# Designing a minibinder for a cohesin domain-containing protein

The target is a cohesin domain-containing protein from the Bacteroidota/Chlorobiota group.

Target sequence: MSQRKTYRYKNLSVAVQDNEDVTFTVDFISDVNTSYTLVDIPGNNDPEIDDEGSALLGKGSDLRSEKTIVVCDVDNLADQEDRITINFLVNGEVIVPFDKPKSEEPRPIIVLKIKFPEP

Starting binder: DIEELDKLFDELMKSSSSLDDNEKRIVRRLRSKVAILREDKDGDSEKRLNKTIDFIEELADEASKFNPRIAPYVREFLADLLDN

In silico complex, binder last:
């Protein structure tokens, strides 16, 4: 076993206003020991989330020029868990309800590619 | 090839590793940014691609202060990834 499985969710689109704050959330339903999420946004700052929580990405107008790429690295899930269940949210709305058996890949890498168009 | 870098990252993040919390944070950031590059190597923005590569090189140089194996592996990865 030489390589961790990557799950990809492309062509995600969330309409936001120019002045609207955009917050990304990783919500672990399964119990996690160690995970790390990096959000690559346009510009020089990449928001980070240790395990679970929220990060402000910026205003809609600042994010609109290019796609946002999220990498969620699930490095250690609690031993008792049979499934890896995570909700990924933008501004409180679930955009990806990730739910996969741990037996398929116990240390998944999860990639989201998100655009933020005008309404 | 690219798998050698992934193996090095896995080795460094093991609980048996001698890295402290700050050093592990650097490795996590580097690993995640490498994953970003893999996902966006064919992107339309040369400026954004170059910023990603620059960030990876900076993190690799920083990490080489505590593990000198990191920078050569990252350079080989970048050469292989971008040679096409």
């Amino acid at each position: 076993m030489s390589q961790r499985k990557t799950y990809r969710y492309k062509n995600l689109s969330v309409a936001v206003q120019d002045n609207e704050d955009v917050t990304f959330t990783v919500d672990f339903i399964s119990d996690v020991n160690t995970s790390y999420t990096l959000v690559d946004i346009p510009g020089n700052n990449d928001p980070e989330i240790d395990d679970e929580g929220s990060a402000l990405l910026g205003k809609g107008s600042d994010l609109r020029s290019e796609k946002t790429i999220v990498v969620c690295d699930v490095d250690n899930l609690a031993d008792q868990e049979d499934r890896i269940t995570i909700n990924f949210l933008v501004n409180g709305e679930v955009i990806v309800p990730f739910d996969k058996p741990k037996s398929e890949e116990p240390r998944p890498i999860i990639v989201l590619k998100i655009k933020f168009p005008e309404p | 090839d690219i798998e050698e870098l992934d193996k090095l990252f896995d080795e460094l993040m093991k609980s048996s590793s001698s890295l402290d919390d700050n050093e592990k944070r650097i490795v996590r950031r580097l690993r995640s940014k490498v994953a970003i590059l893999r996902e966006d190597k064919d992107g339309d923005s040369e400026k954004r691609l170059n910023k990603t590569i620059d960030f990876i090189e900076e993190l690799a140089d920083e990490a080489s202060k505590f593990n000198p194996r990191i920078a050569p592996y990252v350079r080989e990865f970048l050469a292989d990834l971008l040679d096409n």

All structures and outcomes here are computed, so the effects are plausible predictions that no measurement has confirmed.

## Helix 2 and the target's strands

What does A35V do in the binder's helix 2?

Predicted affinity increases, and this becomes the working design. Like alanine, valine rests on target Val71, and its larger nonpolar surface probably fits better, even though several salt bridges elsewhere disappear.

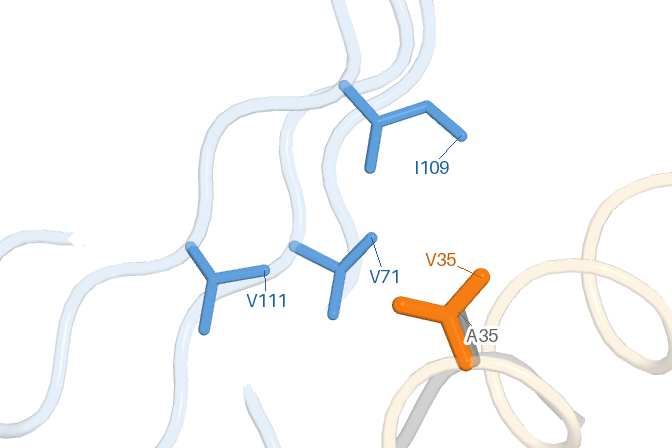
A35V near target Val71, Ile109 and Val111, with the old side chain gray, the new one orange and target residues blue. In every panel, a dashed line is a polar contact in that particular model; the discussion ignores those that don't recur across predictions.

How does E3A + R31D compare?

The pair is computed to be unfavorable and is dropped. In helix 1, Ala3 loses glutamate's hydrogen bond to target Gln3. Asp31 avoids arginine's like-charge encounter with target Arg4 and Arg107 but faces the equally negative Asp73. Either edit could be responsible.

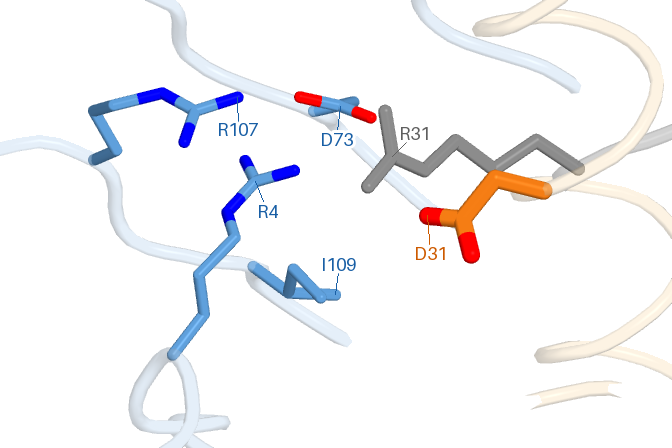
R31D near target Arg4, Asp73 and Arg107.

What follows from S32M?

Predicted affinity barely changes, so serine stays. Methionine extends the contact from target Leu38 to Tyr36 and Thr37, while binder Lys33 leaves Leu38. Touching more residues brings no net benefit here.

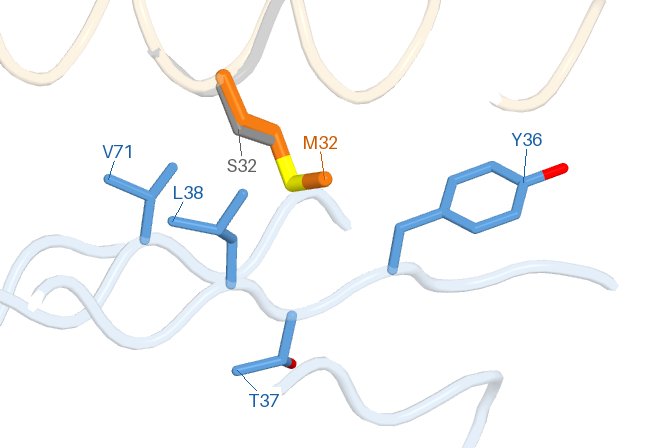
S32M near target Tyr36, Thr37 and Leu38.

Where does R25G + R28K lead?

The modelled interface deteriorates sharply, and the step is discarded. Lys28 still lies against target Tyr36, but Gly25 gives up arginine's salt bridge to target Glu48. That loss and glycine's tendency to destabilize helices are plausible causes, though neither edit is tested alone.

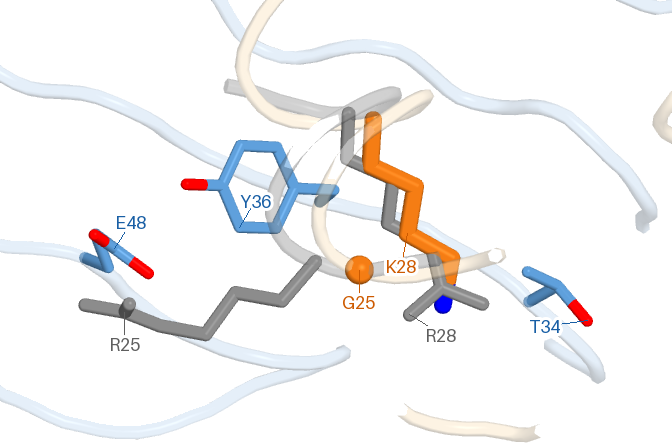
R25G + R28K near target Thr34, Tyr36 and Glu48.

## Helix 1 and the loop after helix 2

What happens with K7A in helix 1?

The edit is computed to be neutral and is not kept. Alanine loses lysine's contact with target Met1, which apparently contributes little.

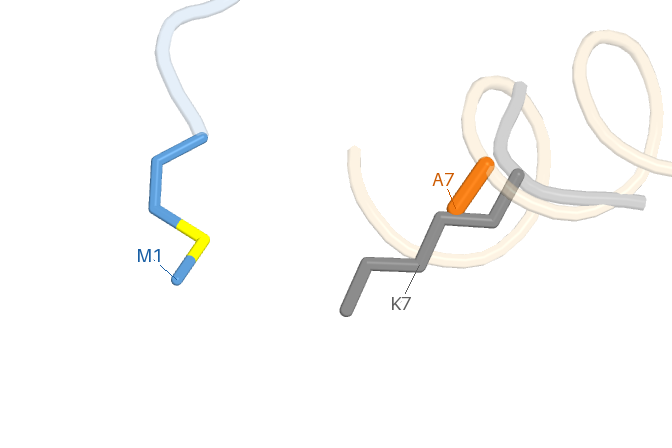
K7A near target Met1.

And with S45D in the loop?

Predicted affinity holds steady, and serine remains. Its hydrogen bond to target Glu66 gives way to neighboring negative charges, perhaps tolerated because a loop can adjust.

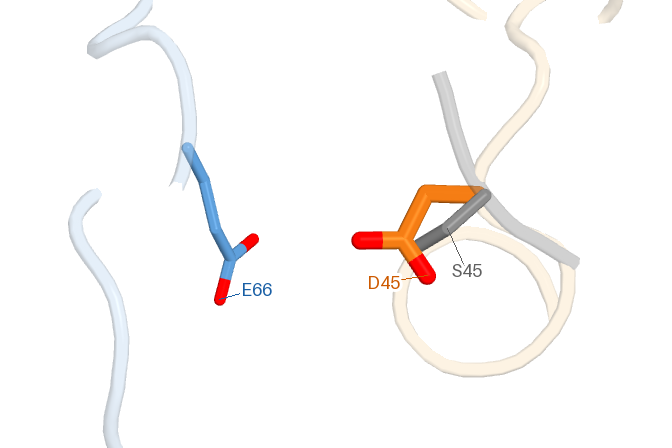
S45D near target Glu66.

How does E3M + D44M fare?

This design is predicted to bind more tightly and becomes the working design. Met3 only grazes target Gln3, while Met44 trades a salt bridge with target Lys67 for a faint touch on Ile69. Binder Arg31 regains its bridges to target Asp73 and Asp75, but the methionines' own contacts do not explain the gain.

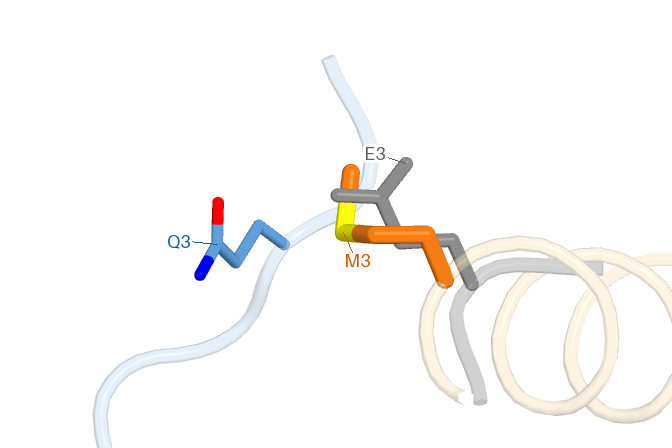
E3M near target Gln3.

## Helix 2 and its neighbors

What is the effect of E39N, late in helix 2?

It is expected to reduce affinity, so glutamate stays. The backbone hydrogen bond to target Lys113 survives, but packing and a salt bridge with target Arg8 shrink to a hydrogen bond. Glutamate's reach and charge probably both matter.

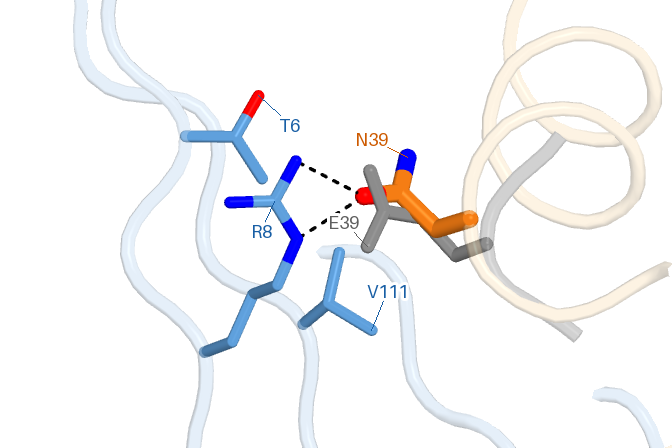
E39N near target Thr6, Arg8 and Val111.

What comes of K7D + S32A + K33Y + K41D?

The modelled interface improves, and all four edits enter the working design. Asp7 only brushes target Met1. Ala32 adds target Tyr36 to serine's contacts with Leu38 and Val71. Tyr33 keeps target Leu38, replacing lysine's bridges to Asp40 and Asp46 with a hydrogen bond to Asp46.

In the loop, Asp41 pairs with target Lys10 and Lys113, where lysine had no stable partner, and binder Asp42 now pairs with target Lys67 and Lys113. Charge matching is a plausible explanation, but no edit can be credited alone.

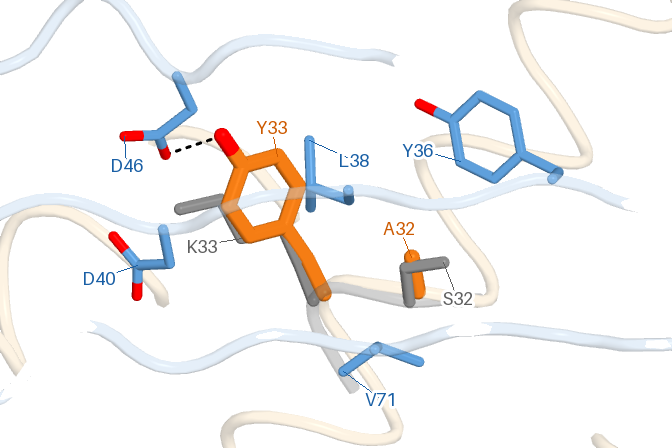
S32A and K33Y near target Tyr36, Leu38, Asp46 and Val71.

How does the design respond to D6M + R31Q?

Predicted affinity is about the same, and neither edit is kept. Met6 skims target Gln3 and Ile109, which aspartate did not engage. Gln31 exchanges bridges to target Asp73 and Asp75 for a hydrogen bond to Asp73. Removing the charge near target Arg4 and Arg107 may offset that loss.

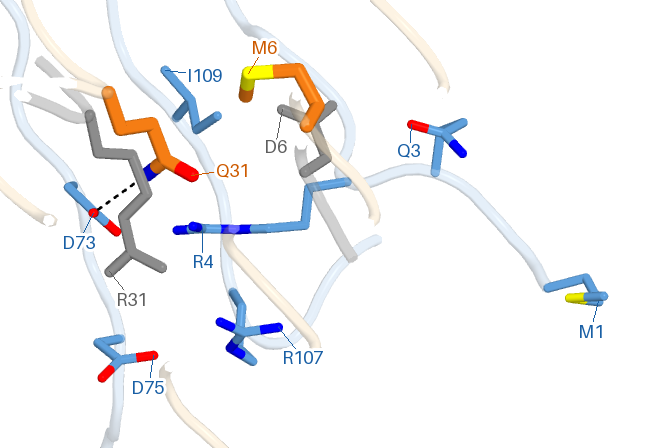
D6M + R31Q near target Gln3, Asp73, Asp75 and Ile109.

What about I36R + D41R + D42E + F55W?

The combination is predicted to bind more weakly and is set aside. Arg36 gains a bridge to target Asp40 but loses isoleucine's nonpolar contact with Val71. Arg41 and Glu42 lose their pairings with the target's lysines, and Trp55 in helix 3 loses phenylalanine's light contact with target Asn44 and Asp46. The losses likely outweigh the new bridge.

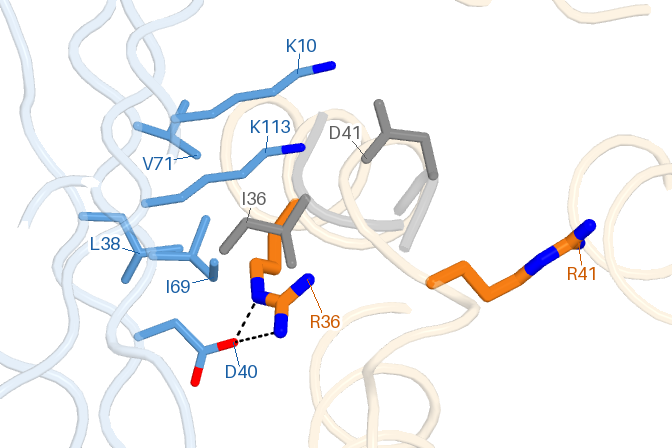
I36R and D41R near target Lys10, Asp40, Val71 and Lys113.

What does D6I + R29H + D41Q + D42R bring?

Predicted affinity decreases, leaving the working design unchanged. Position 6 still has no stable partner. His29 settles against target Tyr36 and Leu38, where arginine only grazed Tyr36 and Glu48. Gln41 and Arg42 forfeit the lysine pairings, again suggesting that this loop needs its aspartates.

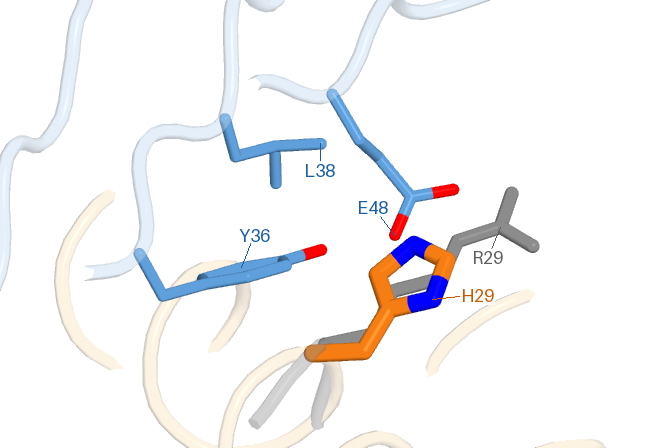
R29H near target Tyr36, Leu38 and Glu48.

## Helices 2 and 3 and their surroundings

How does M3E + K24V + R31Q + R48A turn out?

The set is computed to be neutral and is not adopted. Glu3 loosens the contact with target Gln3, Gln31 sheds arginine's bridges, and position 24 stays unengaged. In helix 3, Ala48 loses arginine's bridges to target Asp40 and Glu66 and its hydrogen bonds to the target backbone. These may be dispensable, or offset by new bridges from binder Arg25 and Arg28 to target Asp50 and Asp75, respectively.

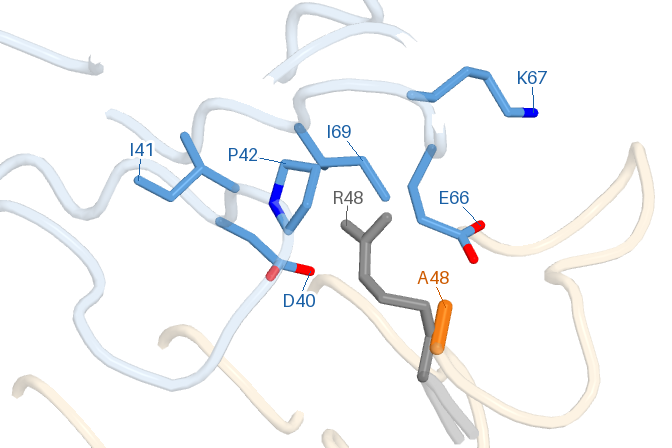
R48A near target Asp40, Pro42, Glu66 and Lys67.

What does R29Y do on its own?

The modelled interface deteriorates, so arginine stays. Tyrosine presses against target Leu38 and Glu48, far more contact than arginine makes, but binder Ala32 loses target Tyr36 and Val71. A ring here may disturb the helix's seating.

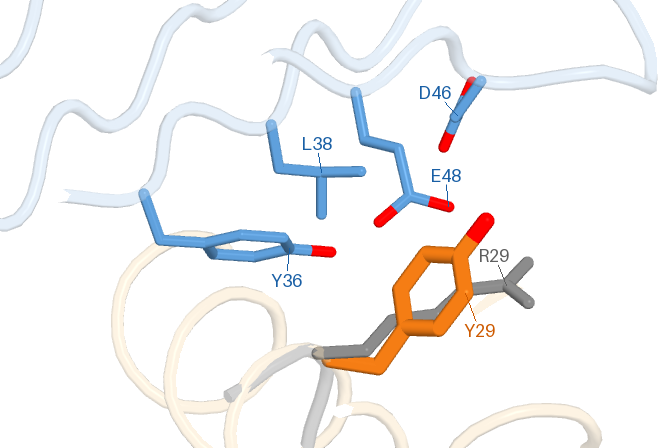
R29Y near target Tyr36, Leu38 and Glu48.

What is the outcome of R25E + V35L?

The pair is expected to reduce affinity greatly and is dropped. Glu25 replaces the bridge to target Glu48 with negative charge beside Glu48 and Asp50. Leu35 keeps valine's partners, target Val71 and Ile109, although binder Ala32 leaves Val71. Repulsion is a likely cause, and crowding may contribute.

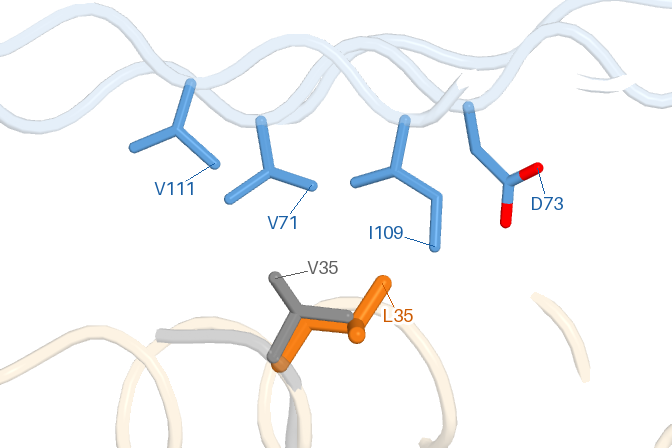
V35L near target Val71, Ile109 and Val111.

Where does D10Q + Y33F + D41W + R48K leave the design?

It is predicted to bind more weakly, and the edits are discarded. Gln10 reduces a bridge with target Arg107 to a hydrogen bond. Phe33 retains packing but lacks the hydroxyl that bonds to target Asp46. Lys48 keeps the bridge to target Asp40 but loses Glu66. With Trp41, the lysine pairings of binder positions 41 and 42 vanish, as in other unfavorable steps.

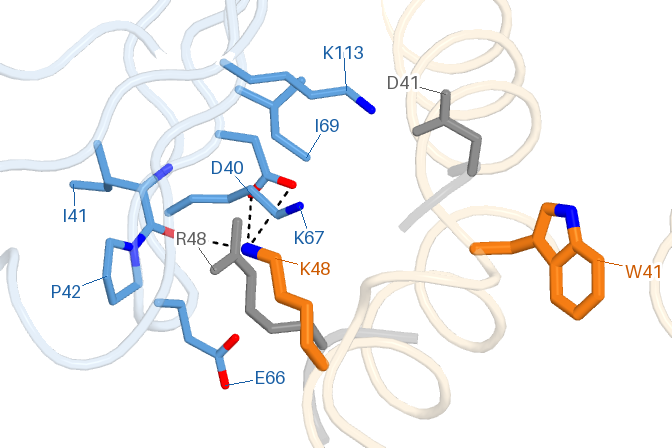
D41W and R48K near target Asp40, Glu66, Lys67 and Lys113.

What results from R25K + A32Y + D40A + D42E?

Predicted affinity decreases steeply, and the step is rejected. Lys25 scarcely reaches target Glu48, Ala40 loses a faint contact with target Lys113, and Glu42 loses the bridges to Lys67 and Lys113. Tyr32 spreads beyond alanine's contacts to target Thr37 and Asp73 and bonds to Tyr36's backbone, while binder Val35 leaves target Ile109. Methionine was tolerated at position 32, so a rigid ring may fit less easily, though the causes cannot be separated.

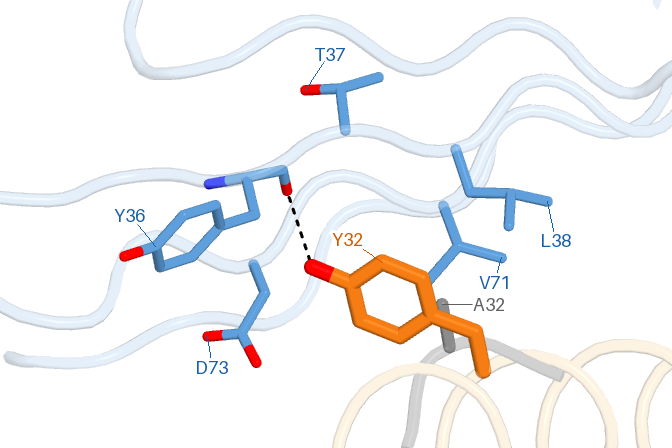
A32Y near target Tyr36, Thr37, Leu38, Val71 and Asp73.

How does D20T + T52V compare?

Predicted affinity is essentially unchanged, and neither edit is kept. Loop position 20 has no stable target contact with either residue, and position 52 in helix 3 only brushes target Asp40 before and after.

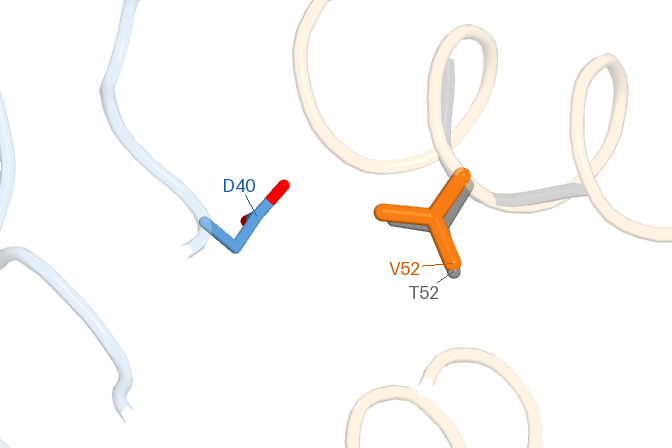
T52V near target Asp40.

## What the target wants from a binder

The best design carries E3M + K7D + S32A + K33Y + A35V + K41D + D44M. It is predicted to bind far more tightly than the start, with a confidently modelled interface.

Final binder: DIMELDDLFDELMKSSSSLDDNEKRIVRRLRAYVVILREDDDGMSEKRLNKTIDFIEELADEASKFNPRIAPYVREFLADLLDN

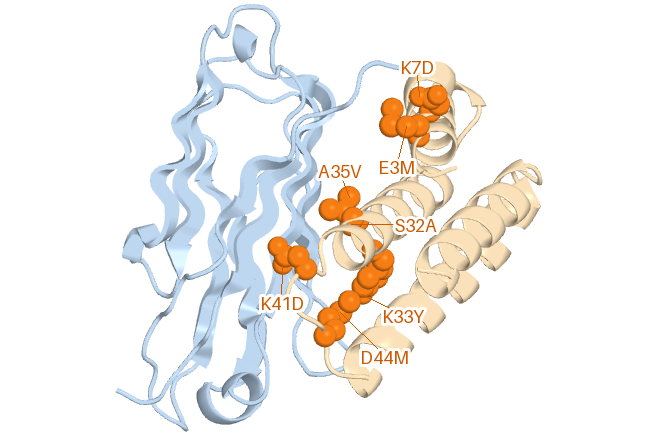
The final complex, with the target pale blue, the binder pale orange and changed side chains as orange spheres.

The predictions favor a compact nonpolar center on helix 2: binder Ala32, Val35 and Ile36 against target Tyr36, Leu38, Ile69, Val71 and Ile109. Beside it, binder Tyr33 offers a ring to target Leu38 and a hydroxyl to Asp46.

Around that center, they favor matched charges: binder Arg25 for target Glu48, binder Glu39 for target Arg8, and binder Asp41 and Asp42 for target Lys10, Lys67 and Lys113. Every step replacing Arg25 is computed to be strongly unfavorable, and every step replacing either aspartate unfavorable, although other edits always accompany them. Binder Arg31 and Arg48 appear more negotiable despite their salt bridges.

The predictions argue against rings at binder position 29 and asparagine at 39 and, less certainly, against aspartate at 31, tyrosine at 32, leucine at 35 and arginine at 36. Extra contact appears useful only when it preserves the central packing and the charge pairs around it.